# Nanobody variants against a Roseibium DUF6455 domain-containing protein

Target sequence: MGWIDRMNERAALMGRMLETIDAMDPEQQGHSLARGLRTASGNCMNCKNAEACARWLDEHPEGTGMAPEICLNRTLFASWKKN

Starting nanobody, numbered sequentially: QVQLVESGGGSVQAGGSLRLSCAASGNIRSINTFGWFRQAPGKEREGVAALITYFRVAYYADSVKGRFTVSLDNAKNTVYLQMNSLKPEDTALYYCAAYEYASRRSPGLRDQIKYWGQGTQVTVSA

This is the structural model for those sequences.
Amino acid sequence: MGWIDRMNERAALMGRMLETIDAMDPEQQGHSLARGLRTASGNCMNCKNAEACARWLDEHPEGTGMAPEICLNRTLFASWKKN
Amino acid sequence: QVQLVESGGGSVQAGGSLRLSCAASGNIRSINTFGWFRQAPGKEREGVAALITYFRVAYYADSVKGRFTVSLDNAKNTVYLQMNSLKPEDTALYYCAAYEYASRRSPGLRDQIKYWGQGTQVTVSA
Repeated sequence: MGWIDRMNERAALMGRMLETIDAMDPEQQGHSLARGLRTASGNCMNCKNAEACARWLDEHPEGTGMAPEICLNRTLFASWKKN
Repeated sequence: QVQLVESGGGSVQAGGSLRLSCAASGNIRSINTFGWFRQAPGKEREGVAALITYFRVAYYADSVKGRFTVSLDNAKNTVYLQMNSLKPEDTALYYCAAYEYASRRSPGLRDQIKYWGQGTQVTVSA
């Protein structure tokens, strides 16, 4: 699997995670969000738990309030959520 | 279905610049990532640059960082690869690829749907 294939896979998991936990659309938050997106993408690219992440997402089709503990972006994504 | 058509290839001397275009049509809302790949004679195809559309994040192969820039014009549904400071080693057939977004229906880490263009030749002479 080439590096672009891997990156696409990790970006898709990140998108699924944001949808599943009902996190805010990042397009609306300016400069700090752009930096946050680079950080989040980097964490997903280096994540060693992609299979566990995919399984967790498959187990939560209805959504939930918080990313799993294995998610390197758990705290960051929580900060993007609305009350 | 997504169709991709590359253009902009050609011959240039080392140090020159070229801009490749990849016009996308069809159900392009489903595209998660655009990628540029290249294949030189006798070599395996390699990834050059990628743009994750939703997050607008770009990544590059080490051999092209600082010289190549990928971008997307949403109004024209066209992906560009700006190639500066070209070297003879950049000579290759360049392909555009699109990855379909399938996160809701992707159990585990299964194969990703990928669409390819026909390729456009870039030749860099010394």

All structures were computer-generated, and their effects on binding were predicted rather than measured.

## CDR2 and the target's nonpolar residues

The first variant carried p.Tyr59Phe in the nanobody's CDR2, where tyrosine lay against the target's Trp3 and Met7. With this mutation, binding was predicted to be better, and the variant became the current lead. Phenylalanine kept both partners and also reached the target's Ser41 and Met45. Losing the hydroxyl probably suited these largely nonpolar surroundings.

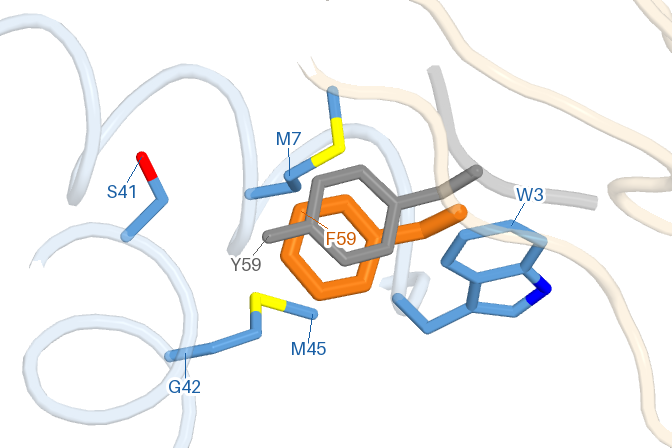
The p.Tyr59Phe site with target Trp3, Met7, Ser41 and Met45, showing the old side chain in gray, the new in orange and the target's residues in blue. Here and below, any dashes link polar atoms that lie close in one sampled model; some don't hold up in repeat predictions, and the text doesn't count them.

Next came p.Ile52Gly/p.Phe55Ala/p.Leu109His. Ile52 had covered the target's Met7 and Ala11, Phe55 its Met14, Leu18 and Leu37, and Leu109 in CDR3 its Glu9. Our model estimated that the combination greatly diminished binding. The nanobody shifted and all three replacements made only glancing contact, plausibly because so much hydrophobic bulk was gone.

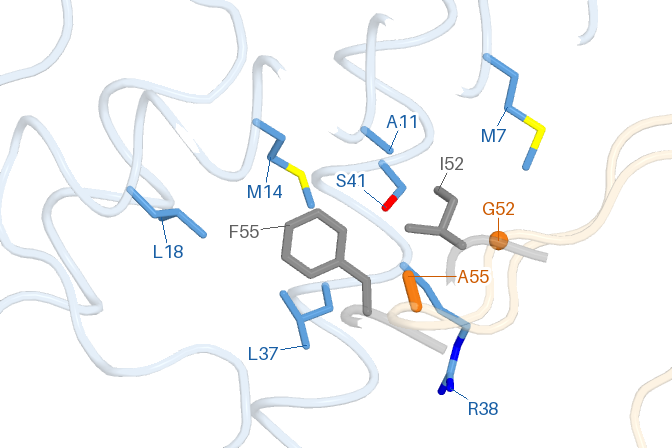
Mutations p.Ile52Gly/p.Phe55Ala with target Met7, Ala11, Met14, Leu18 and Leu37.

## Around the target's Asn8

In p.Leu51Ile/p.Tyr99Leu/p.Glu100Gly, Leu51 had grazed the target's Met7, and Glu100 had no steady partner. Tyr99 had rested on the target's Ile4, Asp5 and Asn8, hydrogen-bonding to Asp5. After these mutations, predicted affinity was higher, and all three were kept. Leu99 retained the packing without the hydrogen bond, while Ile51 and Gly100 made little contact. Removing a glutamate near the target's acidic Asp5 and Glu9 may have helped, but no mutation was tested alone.

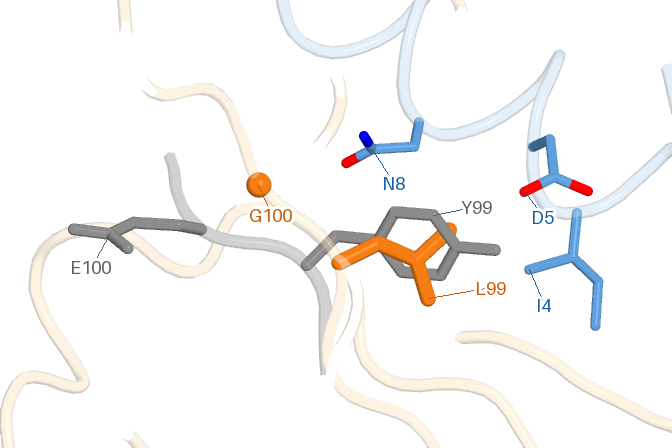
Mutations p.Tyr99Leu/p.Glu100Gly with target Ile4, Asp5 and Asn8.

The pair p.Thr33Val/p.Pro107Arg replaced a CDR1 threonine hydrogen-bonded to the target's Asn8 and a CDR3 proline without a stable contact. With both in place, binding was expected to be better, making this the current lead. Val33 nestled against the target's Met7 and Asn8, and Arg107 met its Ala12 and formed a backbone hydrogen bond with its Arg16. The backbone of the nanobody's Gly100 also bonded to target Asn8. Either mutation could have been responsible.

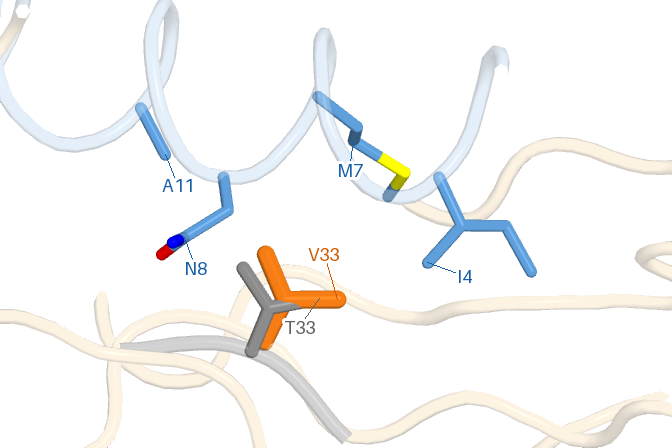
Mutation p.Thr33Val with target Ile4, Met7, Asn8 and Ala11.

Variant p.Ile52Val/p.Gly100Tyr/p.Gln112Leu altered the isoleucine over the target's Met7 and Ala11, along with two residues hydrogen-bonded to its Asn8. Our model estimated that it diminished binding. Val52 kept its partners, but Tyr100 and Leu112 both lost their bonds, which may have left the target's asparagine less well satisfied.

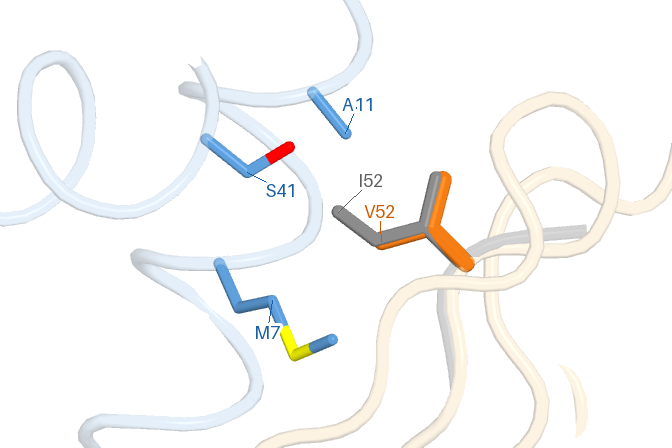
Mutation p.Ile52Val with target Met7, Ala11 and Ser41.

## CDR2 and the CDR3 rim

Before p.Tyr54Glu/p.Phe55Gly/p.Arg104Leu, Tyr54 contacted the target's Met24, Phe55 covered its Met14, Leu18 and Leu37, and Arg104 formed a salt bridge with its Glu19. After the mutations, computed affinity was far lower. No reliable pose emerged, so the new contacts were unknown. Removing two aromatic rings and a charge pair together was a plausible cause.

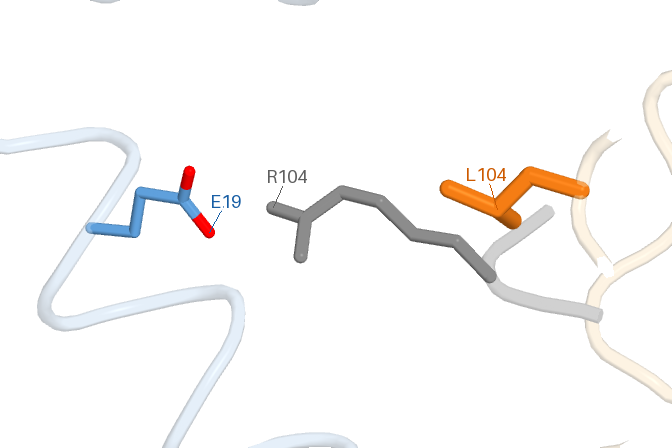
Mutation p.Arg104Leu with target Glu19, the variant overlaid on the earlier design's pose.

Mutation p.Ile51Lys replaced a residue that only brushed the target's Met7. With lysine there, binding was predicted to be comparable, and the current lead stayed. The contact remained marginal, suggesting that this side chain contributed little to the interface.

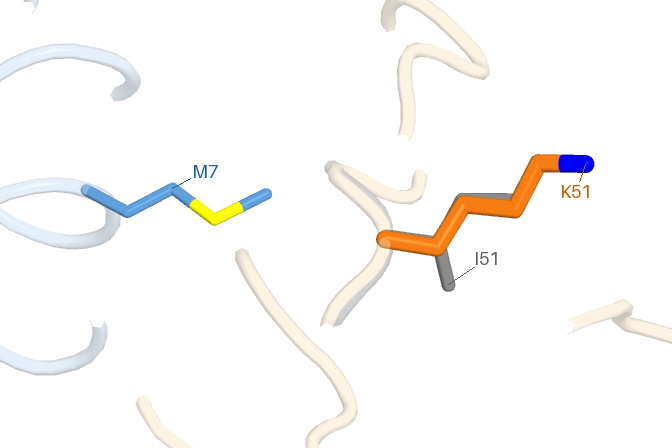
Mutation p.Ile51Lys with target Met7.

In p.Leu109Arg, the outgoing leucine had lain against the target's Glu9, Glu51 and Ala54. Our model estimated that binding was essentially unchanged, and leucine was retained. Arginine found no steady partner despite the nearby glutamates, so the leucine's packing appeared dispensable.

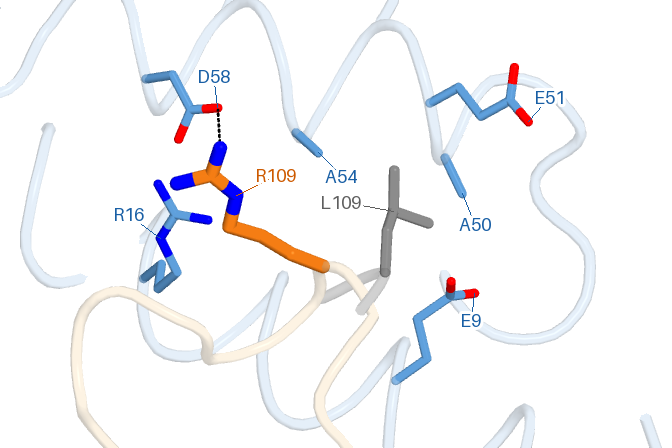
Mutation p.Leu109Arg with target Glu9, Glu51 and Ala54.

Mutation p.Tyr101Phe took the hydroxyl from a ring resting on the target's Asn8, Glu9 and Ala12. Afterward, predicted affinity was about the same, and the mutation was not adopted. Phenylalanine kept the same partners, implying that the hydroxyl mattered little.

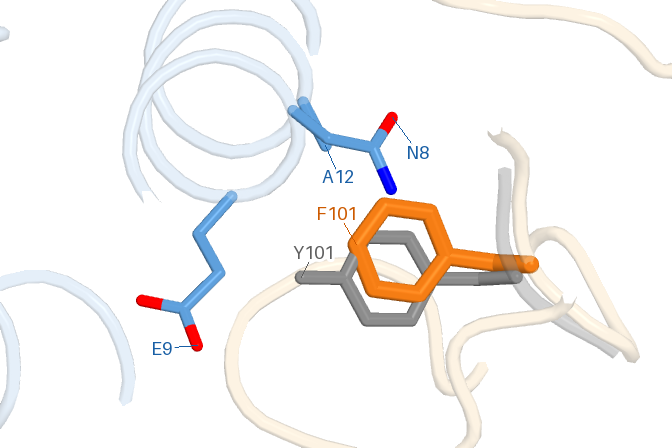
Mutation p.Tyr101Phe with target Asn8, Glu9 and Ala12.

## The target's N-terminal helix and neighboring patch

Variant p.Ala50Leu/p.Phe55Ile changed the alanine against the target's Ile4 and Met7 and the ring over its Met14, Leu18 and Leu37. With this pair, binding was expected to be much poorer. Leu50 reached the target's Trp3, but the nanobody's Phe59 lost that contact, and Ile55 missed target Leu18. Crowding at one site and underfilling at the other may both have contributed.

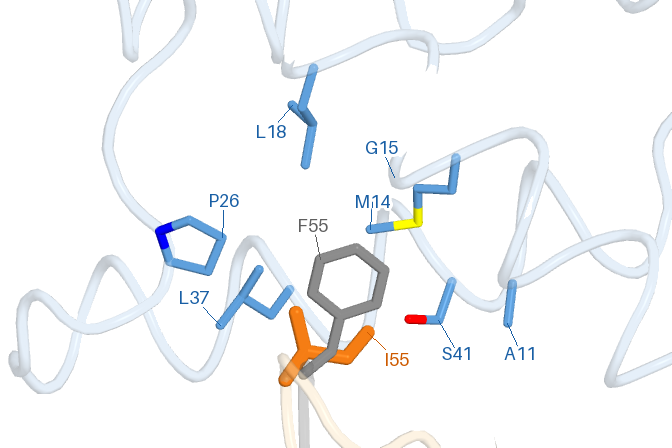
Mutation p.Phe55Ile with target Met14, Leu18 and Leu37.

In p.Gly108Lys/p.Gln112Asn, the glycine had skimmed the target's Glu9, Ala12 and Leu13, and the glutamine had hydrogen-bonded to its Asn8. Our model estimated little change in binding, so neither mutation was kept. Lys108 had no lasting contact and the shorter Asn112 lost the bond, which was apparently not essential.

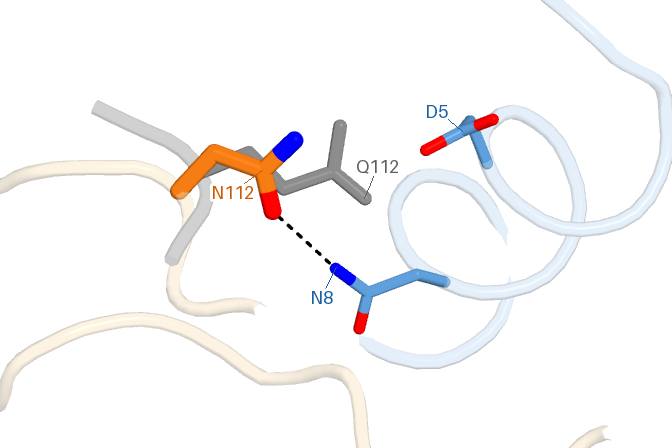
Mutation p.Gln112Asn with target Asp5 and Asn8.

Variant p.Phe55Leu/p.Gly100Leu/p.Gly108Val replaced the ring on the target's Met14, Leu18 and Leu37, the glycine bonded to its Asn8, and the glycine near its Ala12. After these mutations, modelled affinity was far lower. Leu55 touched the target's Met14 and Pro26 but neither leucine, Leu100 lost the backbone bond, and Val108 had no steady partner. The first two losses offered the likeliest explanation.

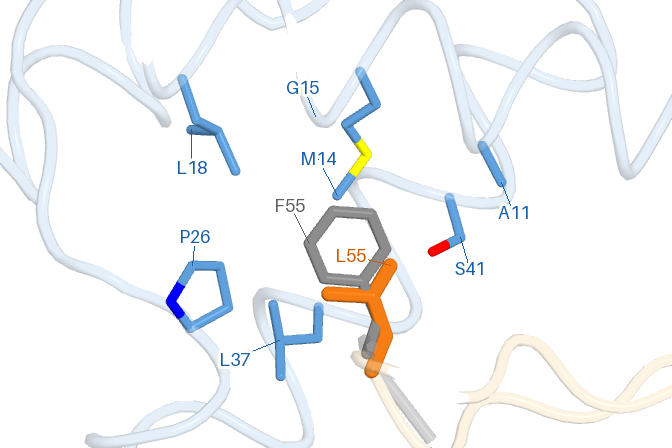
Mutation p.Phe55Leu with target Met14, Leu18, Pro26 and Leu37.

With p.Asn32Arg/p.Leu99Glu, charges replaced an asparagine hydrogen-bonded to the target's Asn8 and a leucine on its Ile4, Asp5 and Asn8. Binding was predicted to be much poorer. The nanobody moved, Arg32 paired with the target's Glu19, and Glu99 had no stable contact. A carboxylate was probably ill suited to the site beside target Ile4 and Asp5, though its effect was not isolated.

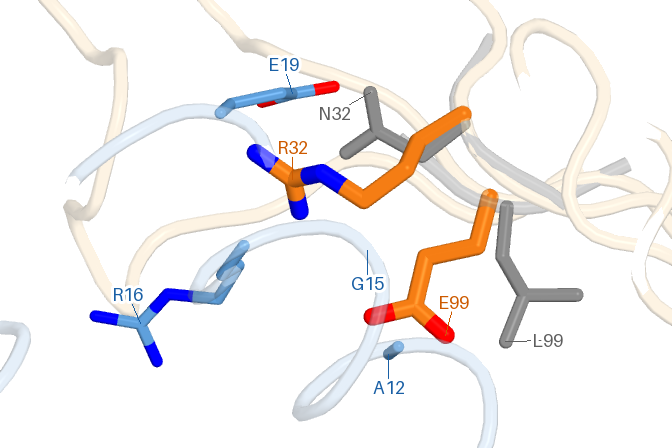
Mutations p.Asn32Arg/p.Leu99Glu with target Ala12, Arg16 and Glu19, the earlier binder overlaid on the new pose.

In p.Ala50Val/p.Leu109Thr, Ala50 had sat against the target's Ile4 and Met7, and Leu109 against its Glu9, Glu51 and Ala54. Our model estimated that the pair diminished binding. Thr109 made almost no contact, and Val50 added the target's Trp3, while the nanobody's Phe59 lost both Trp3 and Met45. Since position 109 had tolerated arginine, crowding at position 50 seemed the likelier cause.

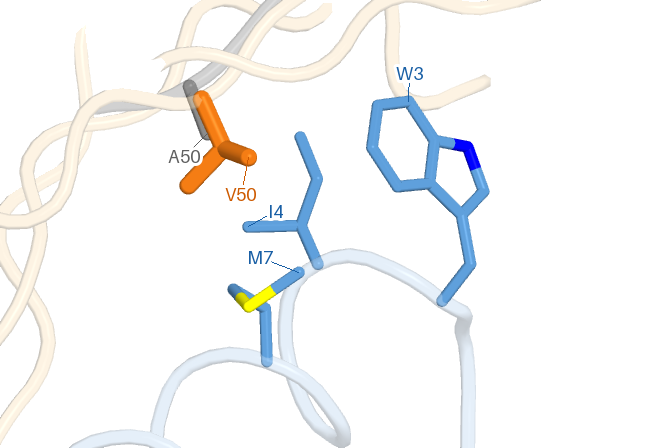
Mutation p.Ala50Val with target Trp3, Ile4 and Met7.

## Aromatic contacts and flanking loop residues

Mutation p.Phe59Thr removed a ring spanning the target's Trp3, Met7, Ser41, Gly42 and Met45. After this change, predicted affinity was lower. Threonine reached only Trp3 and Met7, apparently too small to bridge to the other target helix.

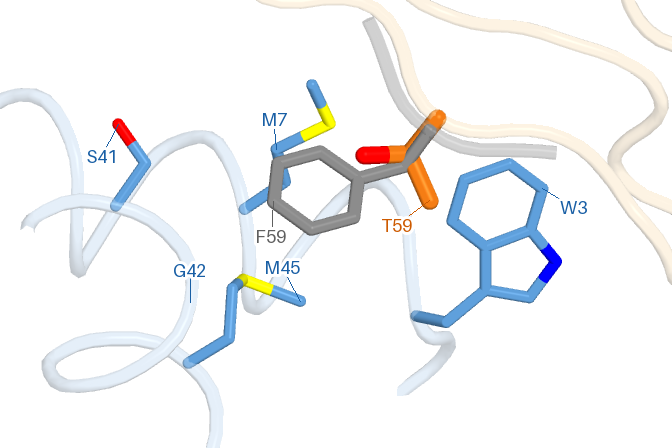
Mutation p.Phe59Thr with target Trp3, Met7, Ser41, Gly42 and Met45.

Variant p.Gly100Pro/p.Tyr101Val/p.Leu109Asn changed the glycine bonded to the target's Asn8, the tyrosine on its Asn8, Glu9 and Ala12, and the leucine on its Glu9, Glu51 and Ala54. With all three, binding was expected to be comparable, and the current lead stood. Val101 and Asn109 gave up most or all of their packing, but Pro100 preserved the backbone bond, which may have mattered more.

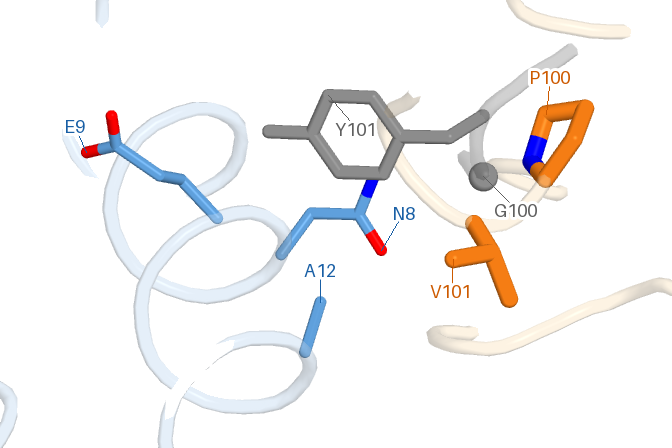
Mutations p.Gly100Pro/p.Tyr101Val with target Asn8, Glu9 and Ala12.

Mutation p.Phe55Leu was then tried alone, at the ring covering the target's Met14, Leu18 and Leu37. Our model estimated that it diminished binding. Leucine missed Leu18, and new hydrogen bonds from the nanobody's Tyr54 to the target backbone evidently did not compensate. The patch seemed to need the ring's breadth, while the larger predicted loss in the earlier triple suggested an added cost from its glycine mutations.

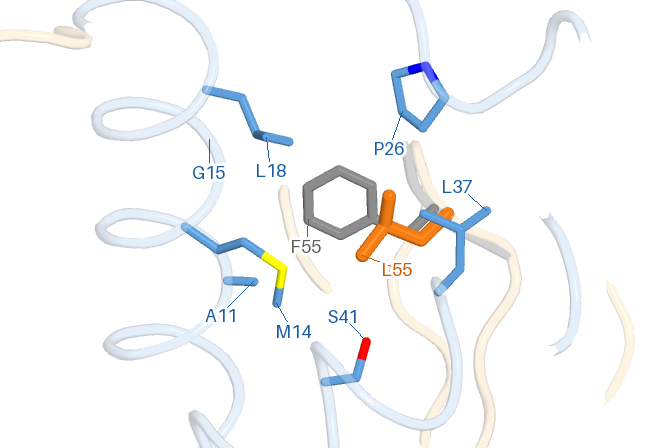
Mutation p.Phe55Leu with target Met14, Leu18 and Leu37.

In p.Ile51Leu/p.Val57Ile/p.Arg107Asp, Ile51 had grazed the target's Met7, Val57 had contacted its Leu37, Arg38 and Ser41, and Arg107 had engaged its Ala12 and Arg16. After the mutations, computed affinity was lower. Leu51 and Ile57 kept their partners whereas Asp107 lost both, pointing tentatively to position 107.

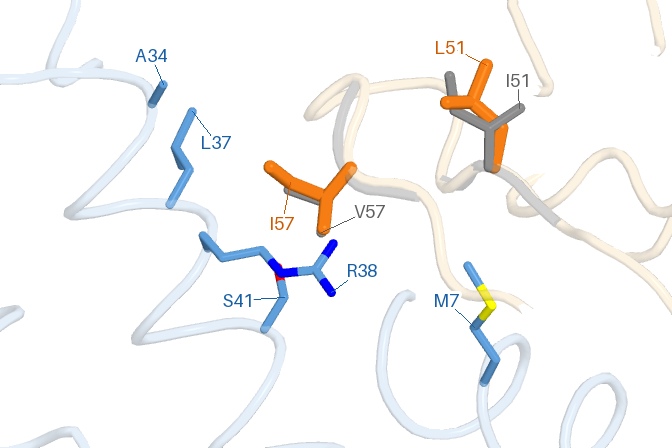
Mutations p.Ile51Leu/p.Val57Ile with target Met7, Leu37, Arg38 and Ser41.

Variant p.Asn32Leu/p.Gly35Val/p.Gly108Leu replaced the asparagine bonded to the target's Asn8 and glycines lightly touching its Ile4 and its Glu9, Ala12 and Leu13, respectively. With these mutations, binding was predicted to be much poorer. Leu32 traded the bond for packing on target Ala12, and Leu108 found no partner. Val35 pressed on target Ile4, which the nanobody's Ala50 and Leu99 no longer reached, suggesting crowding as well as a polar loss.

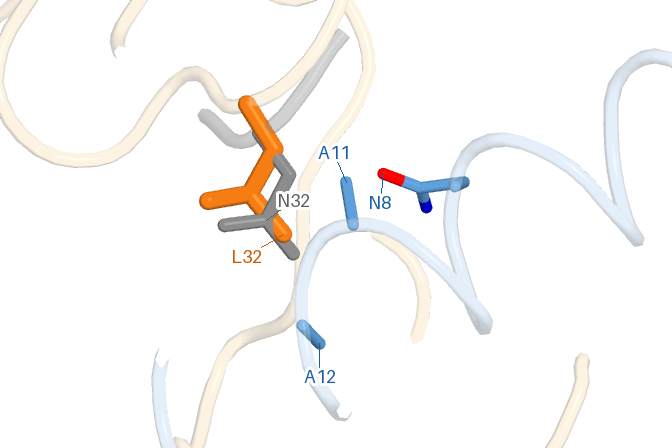
Mutation p.Asn32Leu with target Asn8, Ala11 and Ala12.

## The whole interface

The best design carried p.Thr33Val/p.Leu51Ile/p.Tyr59Phe/p.Tyr99Leu/p.Glu100Gly/p.Pro107Arg. It was predicted to bind far better than the starting nanobody, with a confidently modelled interface.

Final sequence: QVQLVESGGGSVQAGGSLRLSCAASGNIRSINVFGWFRQAPGKEREGVAAIITYFRVAFYADSVKGRFTVSLDNAKNTVYLQMNSLKPEDTALYYCAALGYASRRSRGLRDQIKYWGQGTQVTVSA

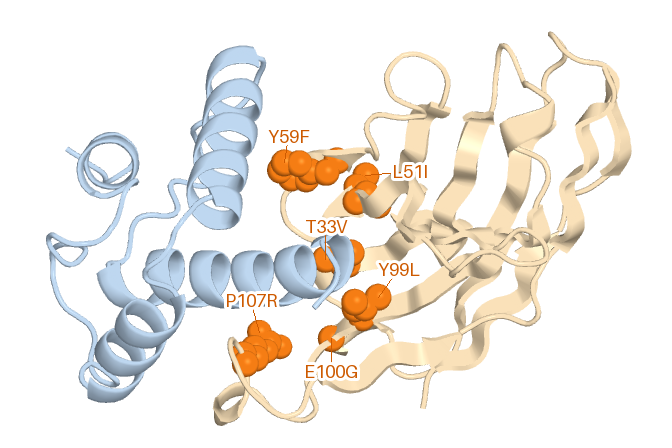
The final complex, with the target pale blue, the nanobody pale orange and side chains that differ from the start as orange spheres.

The predictions favored a hydrophobic CDR2 with two phenylalanines: Phe55 over the target's Met14, Leu18 and Leu37, and Phe59 bridging from its Trp3 and Met7 to Met45. Single mutations supported both. Combined mutations suggested keeping the nanobody's Gly35 and Ala50 small, and Val33, Ile52 and Leu99 nonpolar, against the target's first helix.

Among polar contacts, the predictions favored hydrogen bonds to the target's Asn8 from Asn32 and the backbone at position 100, with Arg107 beside the target's Ala12 and Arg16. The nanobody's Arg104 and Lys114 paired with target Glu19 and Asp5, though neither was tested alone. Nanobody positions 51, 101 and 109 were tolerant. The changes to avoid, on these predictions, were shrinking either phenylalanine and, less certainly, adding bulk near the target's Ile4 or placing acidic side chains at nanobody positions 99 and 107.